The target is a DUF3244 domain-containing protein from Bacteroidales, and the sequence used here may be just one domain of it. Its binding site spans several strands and the loops around them, mixing hydrophobic side chains with polar and charged ones.

Target sequence: MFLSFLACGELVAANEISREVKIKIVILGGDRPRPRSEQSWDIVAAELNGNLLFINFYETVGKVTITVKNSYGQIVCSHPCDTTFEPVVIMNVPVDKDNYTINIIGDQIEAYGEYYL

The binder is a nanobody (VHH) of 126 residues.

Starting design: QVQLQESGGGLVMTGGSLRLSCAVSGRTSRIAYYAWFRQAPGKEREFVSGMIPNVGMTYSADSVKDRFTISRDKTKNTVYLQMNSLKPEDTAVYYCAALVYFSFSIYRKAESYDYWGQGTQVTVSS

Predicted complex (target, then binder):
């Protein structure tokens, strides 16, 4: 059986155990269907655990591309996905000390986050 | 909606093995995490093992991580818990549960789970 590894590298068997870091994702826009309730919850959230960046979609927001850049503007990971079938996306990202940005771009959503190592 | 039905529990001797099954039905494409919890008499439900179905990444409680393995058969839409080297302290009702939203802050907390099965009894005798 063929095993596919996660975006931007292979899943590392040995976890580098660091504390989970919550990353705030700010919704900037998008042509989303109207929410069915006025509940204010995150549509998408991110958490970092070592070299693994978890992007969790609470709602389907269509097809998106998730791009992580370092402080020099270089793309360190870019992953297209369909949130209908991928409620959790895991991306293998660098652990070098730097400032990183996360952009989640699609027709239904434009979102942004940043984190620091 | 999502329905979960556990099976495979029973009586087993110390050192023995059991495999629990959790049949999953309904609209499952948006399940972010499957987990097994257990509840011994007089105790709170506690996290045992769980997995992110799309990726197959797993997490387990320290007390079972070397003995229990969670897995999933996508074709049968069934989640398994393989329990080896069973001890009397593993005696409990085991529950299958599902989350629609994964977070490191909630995946071990029973009160955060969206769907539950009815449970299956596992009894480990000396």
């Amino acid at each position: 059986m063929f095993l596919s590894f996660l975006a931007c590298g292979e899943l590392v068997a040995a976890n580098e155990i660091s504390r989970e870091v919550k990353i705030k994702i700010v919704i900037l826009g998008g042509d989303r269907p109207r929410p069915r309730s006025e509940q204010s919850w995150d549509i998408v959230a991110a958490e970092l655990n070592g070299n693994l960046l978890f992007i969790n979609f609470y709602e389907t927001v269509g097809k998106v591309t998730i791009t992580v850049k370092n402080s020099y503007g270089q793309i360190v990971c870019s992953h297209p996905c369909d949130t209908t079938f991928e409620p959790v996306v895991i991306m293998n990202v660098p652990v070098d000390k730097d400032n990183y940005t996360i952009n989640i771009i699609g027709d239904q959503i434009e979102a942004y986050g940043e984190y620091y190592l | 909606q999502v329905q979960l039905q556990e099976s495979g529990g029973g009586l087993v001797m110390t050192g023995g093995s059991l495999r629990l099954s959790c049949a999953v039905s309904g609209r499952t494409s948006r399940i972010a995490y499957y987990a097994w919890f257990r509840q011994a008499p007089g105790k709170e439900r506690e996290f045992v093992s769980g997995m992110i179905p799309n990726v197959g990444m797993t997490y387990s409680a320290d007390s079972v991580k070397d003995r229990f393995t969670i897995s999933r058969d996508k074709t049968k839409n069934t989640v398994y818990l393989q329990m080896n080297s069973l001890k009397p302290e593993d005696t409990a009702v085991y529950y299958c549960a599902a989350l629609v939203y994964f977070s490191f802050s909630i995946y071990r907390k029973a009160e955060s789970y969206d769907y539950w099965g009815q449970g299956t009894q596992v009894t480990v005798s000396s």

All the structures and outcomes below come from computation, and none is measured. Numbering runs sequentially along each chain rather than following an antibody scheme. Mutations are always in the binder, and each mutant is built on and compared with the incumbent, the best design so far.

At the start, all three of the nanobody's binding loops meet the target. CDR1 sits by target Thr60 and Pro87, CDR2 covers a hydrophobic patch around target Leu52 and Ile90, and CDR3 lies across target Glu47, Phe54 and Asn56.

## Mutant 1: Ser29 and Val100

Binder Ser29 grazes target Thr84, Phe85 and Pro87, while Val100 has no lasting contact. How would you rate p.Ser29Glu with p.Val100Lys: helps, hurts or neutral?

Result: It helps predicted binding, and both mutations are carried forward. Glu29 grazes the same loop and Lys100 finds no stable partner, so the contacts don't explain the gain.

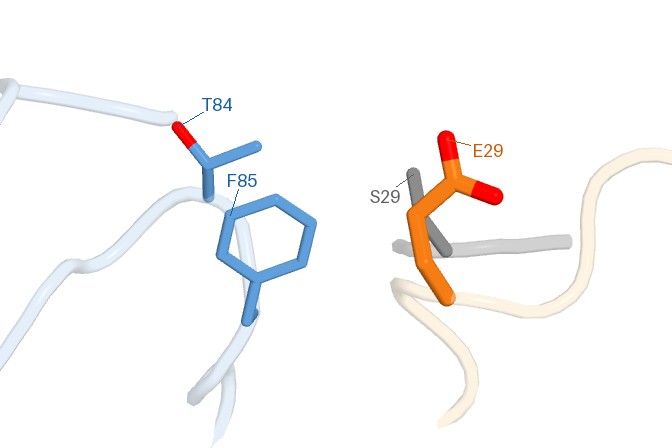
p.Ser29Glu beside target Thr84 and Phe85, with the old side chain in gray, the new one in orange and target residues in blue. Throughout, dashed lines are the polar contacts of just the one model drawn; the discussion ignores those that don't recur across predictions.

## Mutant 2: Tyr59 and Phe102

Binder Tyr59 rests against target Asn15 and Ile17. In CDR3, Phe102 lies on target Phe54 and hydrogen-bonds through its backbone to target Asn56. How does binding shift, if at all, with p.Tyr59Leu and p.Phe102Ser?

Result: Predicted binding shifts sharply downward, and the incumbent stays. The mutant cannot be placed reliably on the target. Serine is too small to replace a ring against target Phe54, which may be the problem, though Leu59 could contribute.

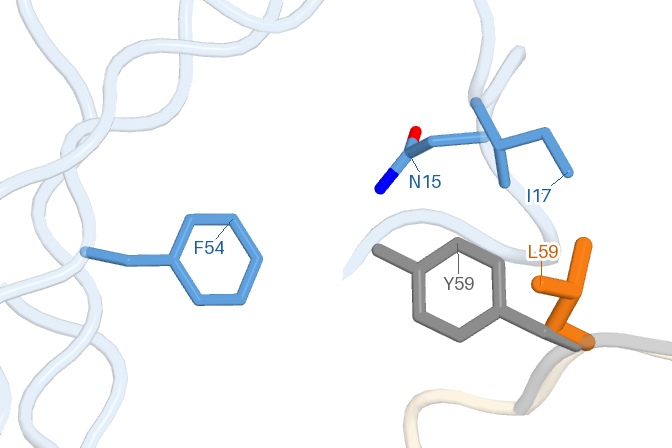
p.Tyr59Leu, overlaid on the earlier design's pose, with target Asn15, Ile17 and Phe54.

## Mutant 3: Tyr101 and Phe102

Binder Tyr101 leans on target Tyr58 and hydrogen-bonds to its backbone, while Phe102 meets target Phe54 and Asn56. Do p.Tyr101Thr and p.Phe102Leu tighten or loosen the modelled complex?

Result: They loosen it greatly in the model, and neither is kept. No convincing arrangement emerges. Two adjacent rings disappear together, and smaller branched side chains probably cover the target's aromatic residues poorly.

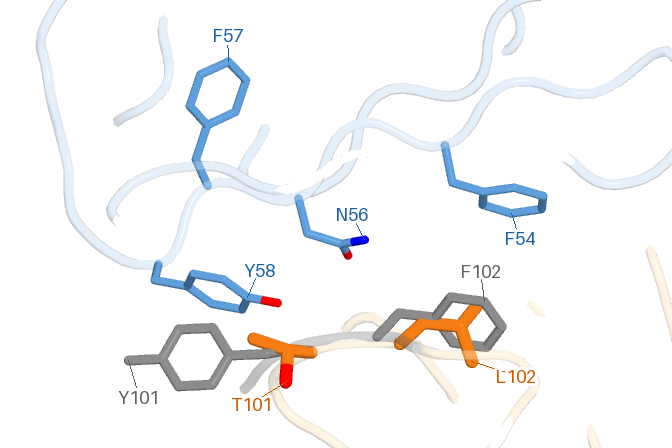
p.Tyr101Thr and p.Phe102Leu with target Phe54, Asn56, Phe57 and Tyr58.

## Mutant 4: Tyr59 and Phe104

Binder Tyr59 touches target Asn15 and Ile17. Binder Phe104 nestles among target Glu20, Glu47, Asn49 and Phe54, its backbone hydrogen-bonded to Glu47. Does p.Tyr59Arg with p.Phe104Trp outperform the incumbent?

Result: No, it is predicted to underperform badly and is dropped. Trp104 keeps the old contacts, but Arg59 has no stable partner, and binder Met57 loses target Leu11 and Leu52. CDR2 may be loosening its hold, whether because of arginine or the bulkier ring in CDR3.

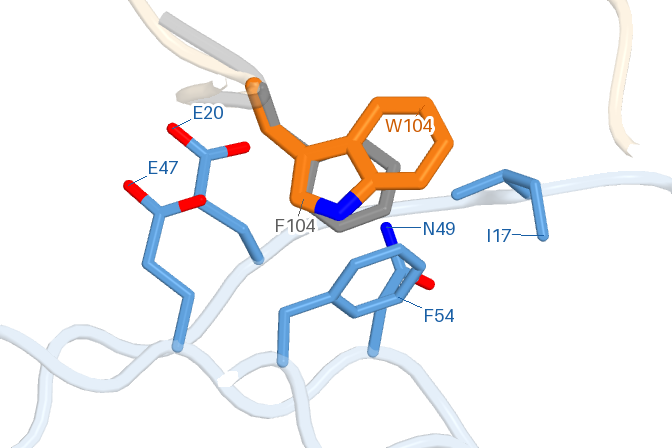
p.Phe104Trp among target Ile17, Glu20, Glu47, Asn49 and Phe54.

## Mutant 5: Val55 and Phe102

Binder Val55 sits against target Phe5 and Ile90, and Phe102 engages target Phe54 and Asn56. Gain, loss or no change from p.Val55Phe with p.Phe102Leu?

Result: A large predicted loss, so the incumbent stands. The mutant's position on the target is uncertain. Leu102 has now fared poorly with different companion mutations, which casts suspicion on it, although a ring at 55 could also crowd the interface.

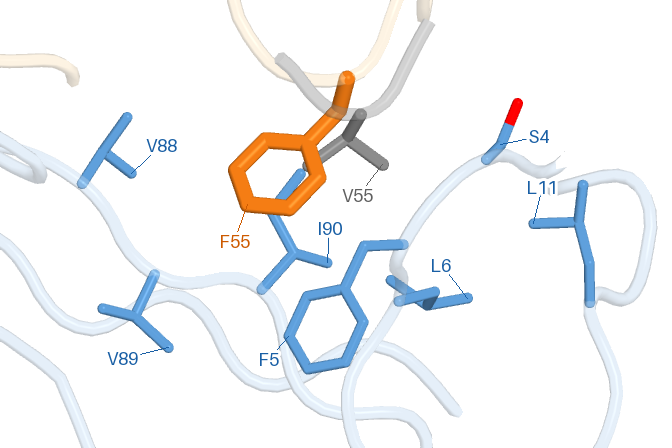
p.Val55Phe with nearby target residues, including Phe5, Leu11, Val88 and Ile90.

## Mutant 6: Glu29 and Phe102

Binder Glu29 skims target Thr84, Phe85 and Pro87, while Phe102 contacts target Phe54 and Asn56. What consequence do p.Glu29Lys and p.Phe102Thr have for binding?

Result: Predicted binding becomes much weaker, and both are discarded. There is no dependable structure to inspect. Removing the ring at 102 is again a plausible cause, but it cannot be separated from the charge reversal at 29.

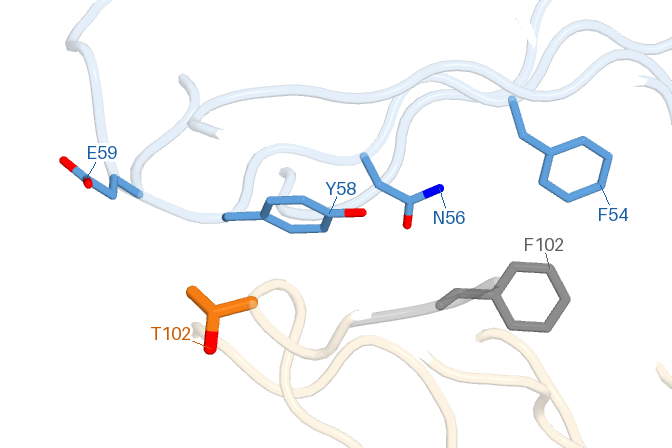
p.Phe102Thr, overlaid on the earlier design's pose, with target Phe54, Asn56, Tyr58 and Glu59.

## Mutant 7: Tyr59 and Asp114

Binder Tyr59 lies against target Asn15 and Ile17, whereas Asp114 makes no persistent contact. Is p.Tyr59Trp with p.Asp114Val helpful, harmful or neutral?

Result: Helpful, by prediction, and both join the incumbent. Trp59 only brushes target Ala14 and Phe54, and Val114 remains unengaged, so the contacts offer no clear explanation. Removing a negative charge might suit a site rich in glutamate, but neither mutation is tested alone.

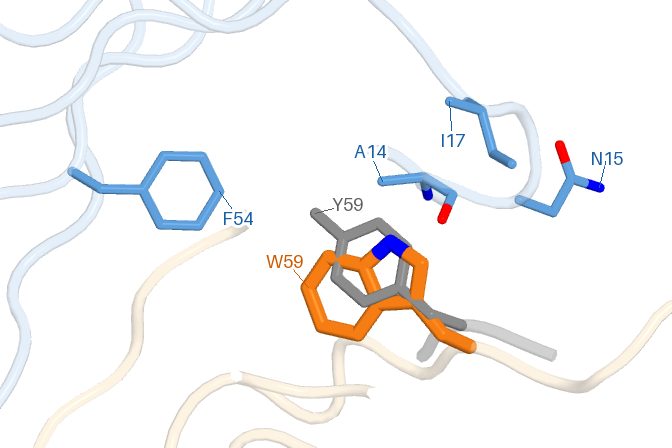
p.Tyr59Trp with target Ala14, Asn15, Ile17 and Phe54.

## Mutant 8: Ala32 and Asn54

Binder Ala32 touches target Pro87, and binder Asn54 rests on target Phe5. Which way, if either, does binding shift with p.Ala32Val and p.Asn54Ser?

Result: It shifts downward in the prediction, and the incumbent remains. Val32 touches target Val88 as well as Pro87, and Ser54 stays on target Phe5. Elsewhere, binder Ser103 gains a hydrogen bond to target Lys22, while binder Arg30 loses target Thr84. Valine may nudge CDR1 out of place, and added contacts need not mean a better design.

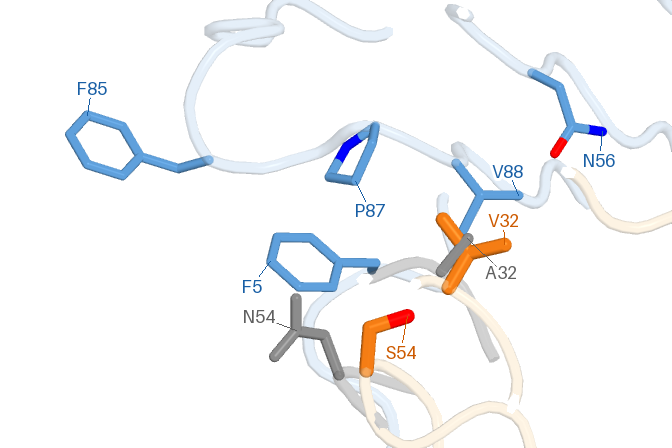
p.Asn54Ser and p.Ala32Val with target Phe5, Asn56, Phe85, Pro87 and Val88.

## Mutant 9: Ala32 and Ser105

Binder Ala32 sits against target Pro87, and Ser105 hydrogen-bonds to target Lys22. Do p.Ala32Glu and p.Ser105Thr tighten or loosen the complex?

Result: They loosen the modelled complex severely and are set aside. No trustworthy binding geometry appears. A long, charged glutamate probably fits badly where a methyl group meets proline, though threonine's extra bulk may matter too.

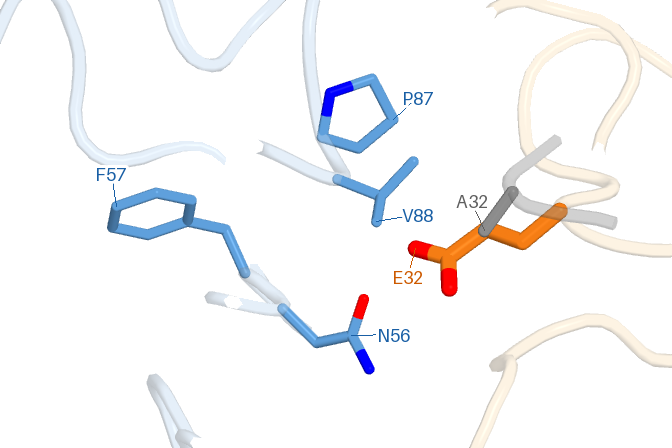
p.Ala32Glu with target Asn56, Phe57, Pro87 and Val88.

## Mutant 10: Arg30 and Ser103

Binder Arg30 hydrogen-bonds to the backbone of target Phe57 and Thr83 and lies along target Thr60, Thr84 and Pro87. Binder Ser103 hydrogen-bonds to target Glu47. Does p.Arg30Asp with p.Ser103Asp beat the incumbent?

Result: No, its predicted binding falls far short, and it is dropped. Its placement is unresolved, but chemistry suggests two problems. Aspartate lacks arginine's reach and hydrogen-bond donors, and at 103 it would put a negative charge beside target Glu47.

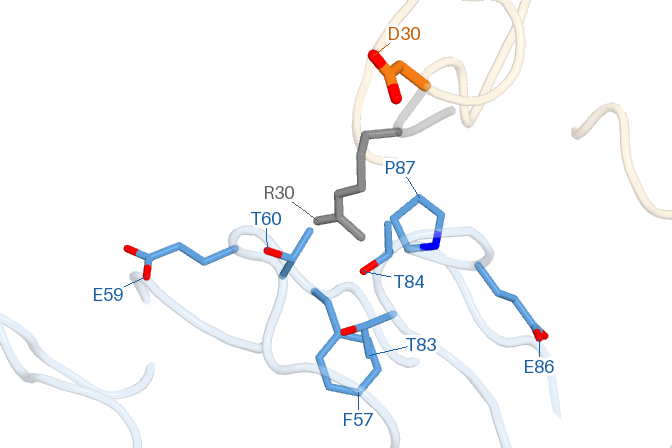
p.Arg30Asp with surrounding target residues, including Phe57, Thr60, Thr83, Thr84 and Pro87.

## Mutant 11: Gly56 and Phe102

Binder Gly56 just reaches target Leu11, and Phe102 meets target Phe54 and Asn56. Do p.Gly56Leu and p.Phe102Val bring a gain, a loss or no change?

Result: A large computed loss, so neither is kept. Leu56 grazes target Ser4 and Leu11, and Val102 retains both of its partners. Binder Ile52, Tyr101 and Ser105 gain contacts, but Met57 leaves target Phe54 and Ser103 loses its hydrogen bond to target Glu47. The shorter side chain at 102, or the loss of glycine's flexibility, may force a poorer fit.

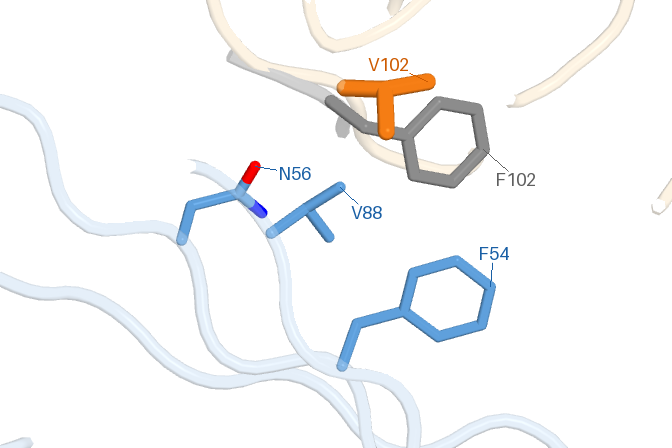
p.Phe102Val with target Phe54, Asn56 and Val88.

## Mutant 12: Pro53 and Ile106

Neither Pro53 in CDR2 nor Ile106 in CDR3 touches the target consistently. What do p.Pro53Ala and p.Ile106Leu do to binding?

Result: Predicted binding becomes stronger, and both are carried forward. The new residues also lack stable contacts, but binder Ile52 trades target Phe54 for Ile90, and Tyr101 picks up target Asn56. The benefit may be indirect, with the loops settling differently once proline's backbone constraint or isoleucine's branching is changed.

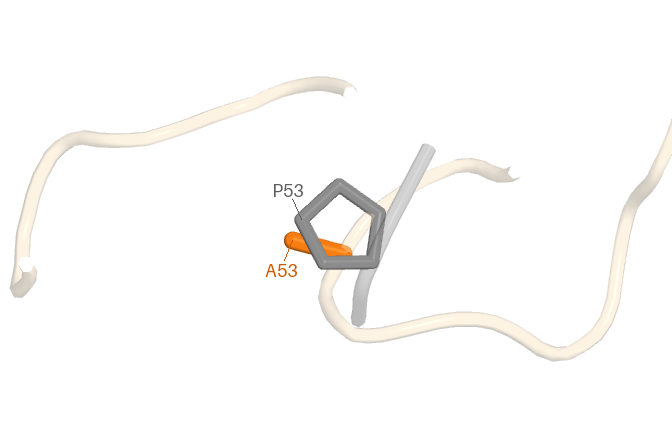
p.Pro53Ala, with no target residue near enough to be drawn.

## Mutant 13: Gly56 and Phe102

Binder Gly56 lightly touches target Leu11, and Phe102 still engages target Phe54 and Asn56. Rate p.Gly56Ile with p.Phe102Trp: helps, hurts or neutral?

Result: It hurts predicted binding, and the incumbent holds. Trp102 keeps both contacts and adds target Val88, while Ile56 meets target Leu3. However, binder Asn54 and Val55 lose target Phe5, and Met57 loses target Leu11. The setback is milder than with other replacements at 102, consistent with a preference for a ring, and it may partly reflect Ile56 disturbing CDR2.

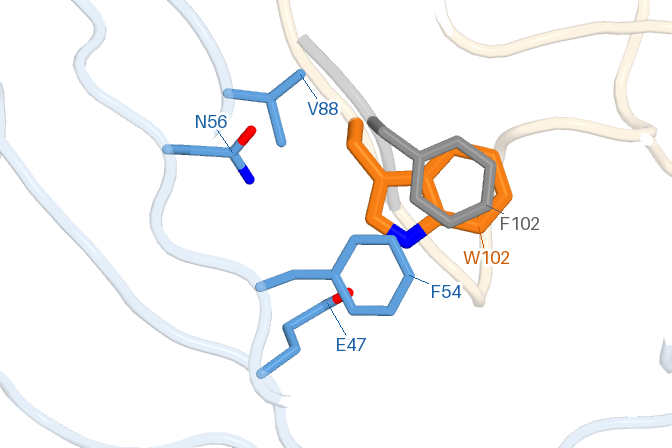
p.Phe102Trp with target Glu47, Phe54, Asn56 and Val88.

## Mutant 14: Ile52 and Ser103

Binder Ile52 rests on target Ile90, and Ser103 hydrogen-bonds to target Glu47. How does binding move, if at all, with p.Ile52Asp and p.Ser103Lys?

Result: Computed binding moves steeply downward, and both are discarded. Asp52 stays against target Ile90, while Lys103 lies along target Glu47 and Tyr58, hydrogen-bonding to the latter. CDR2 gains some contacts, though binder Asn54 loses target Phe5. Pressing a charge against hydrophobic Ile90 is probably costly, and lysine does not preserve the bond to Glu47 despite its opposite charge.

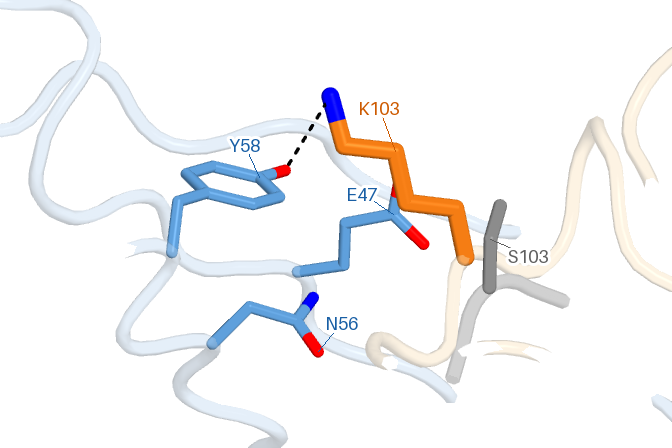
p.Ser103Lys with target Glu47, Asn56 and Tyr58.

## Mutant 15: Arg30 and Met57

Binder Arg30 bridges the backbone of target Phe57 and Thr83, and binder Met57 lies against target Leu11 and Leu52. Is the complex tighter or looser with p.Arg30Met and p.Met57Asn?

Result: The modelled complex is far looser, so the incumbent stays. No reliable arrangement is found. Methionine cannot supply arginine's hydrogen bonds, and asparagine is a short, polar partner for leucines, so either mutation could be responsible.

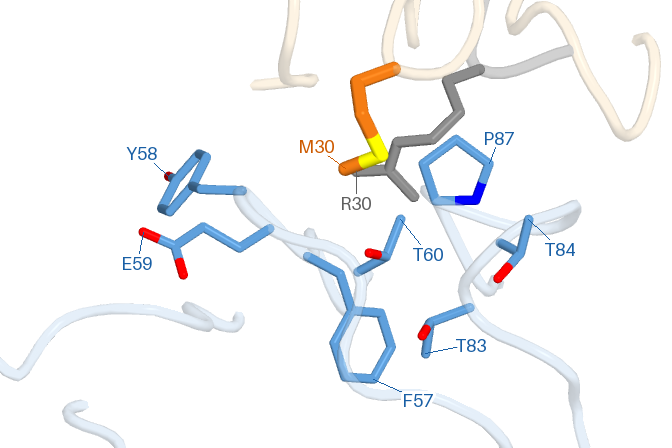
p.Arg30Met with nearby target residues, including Phe57, Tyr58, Thr60, Thr83 and Pro87.

## Mutant 16: Tyr101 and Phe104

Binder Tyr101 leans on target Asn56 and Tyr58, and Phe104 sits among target Glu20, Glu47, Asn49 and Phe54. Does p.Tyr101Asp with p.Phe104Met outperform the incumbent?

Result: No, it is predicted to do much worse and is not kept. Its contacts are too uncertain to read. Losing both rings probably strips CDR3 of broad contact surfaces, and aspartate adds negative charge near an already acidic region.

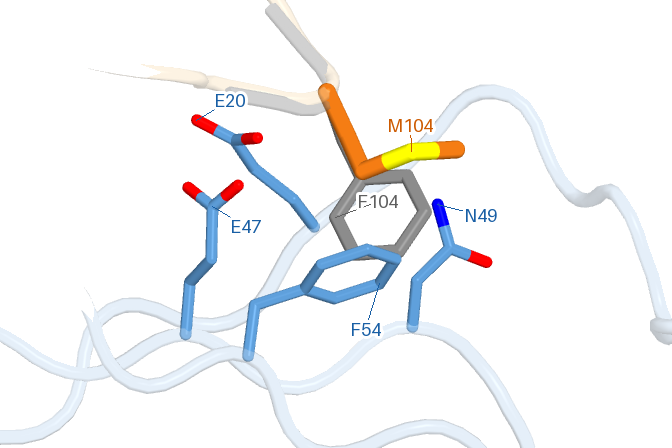
p.Phe104Met with target Glu20, Glu47, Asn49 and Phe54.

## Mutant 17: Ala32 and Lys100

Binder Ala32 now sits against target Val88, and Lys100 skims target Pro87. Gain, loss or no change from p.Ala32Ser with p.Lys100Tyr?

Result: A large predicted loss, leaving the incumbent in place. The model gives no clear placement. A hydroxyl at 32 may be unwelcome beside hydrophobic Val88, or tyrosine may crowd the target loop at Pro87.

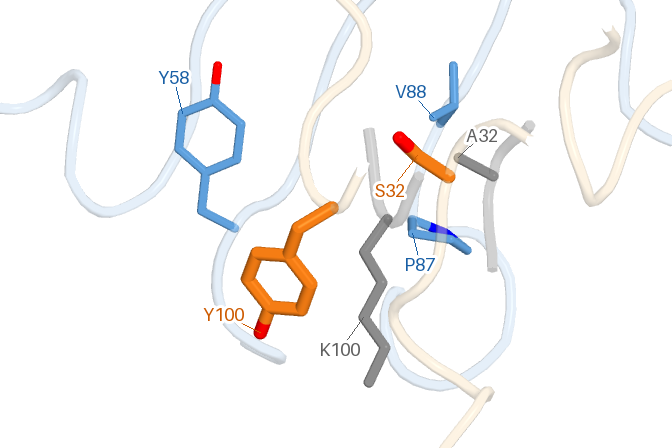
p.Ala32Ser and p.Lys100Tyr with target Tyr58, Pro87 and Val88.

## The best design

Mutant 12 is the overall best, carrying p.Ser29Glu, p.Pro53Ala, p.Tyr59Trp, p.Val100Lys, p.Ile106Leu and p.Asp114Val. It is predicted to bind far better than the starting design, with moderate confidence in the modelled interface.

Final design: QVQLQESGGGLVMTGGSLRLSCAVSGRTERIAYYAWFRQAPGKEREFVSGMIANVGMTWSADSVKDRFTISRDKTKNTVYLQMNSLKPEDTAVYYCAALKYFSFSLYRKAESYVYWGQGTQVTVSS

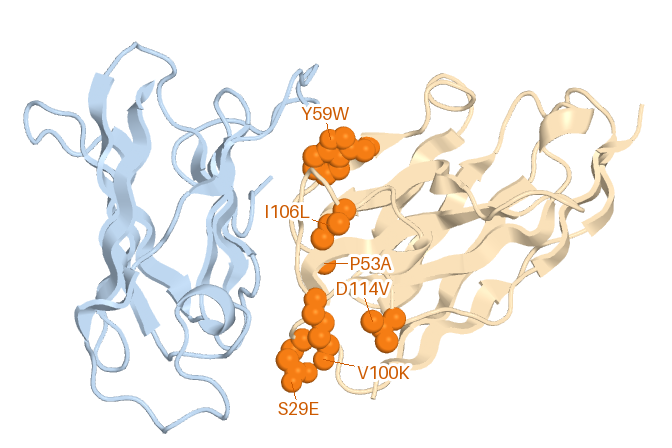
The whole final complex, with the target in pale blue, the binder in pale orange and side chains that differ from the start as orange spheres.

## What this target wants

Because mutations always come in pairs here, preferences at single positions are inferences. In CDR3, the predictions favor aromatic side chains: Tyr101 against target Asn56 and Tyr58, Phe102 on target Phe54, and Phe104 among target Glu20, Glu47, Asn49 and Phe54. Phe102 has the most support, since every mutant replacing it fares worse. The backbones of binder residues 102 and 104 hydrogen-bond to target Asn56 and Glu47 respectively, and small, polar Ser103 also bonds to Glu47.

In CDR1, the predictions favor Arg30, a long donor that reaches the target backbone at Phe57 and Thr83, and small, nonpolar Ala32 beside target Val88. In CDR2, they favor hydrophobic Ile52, Val55 and Met57 over target Phe5, Leu11, Leu52 and Ile90, with glycine at 56 and an aromatic residue at 59.

The changes to avoid, on this evidence, are removing the CDR3 rings, replacing Arg30, enlarging 32 or 56, putting a charge at 103 and making the hydrophobic CDR2 contacts polar. The predicted gains all come from pairs of mutations at the edge of the interface or outside it, with the central side chains left intact.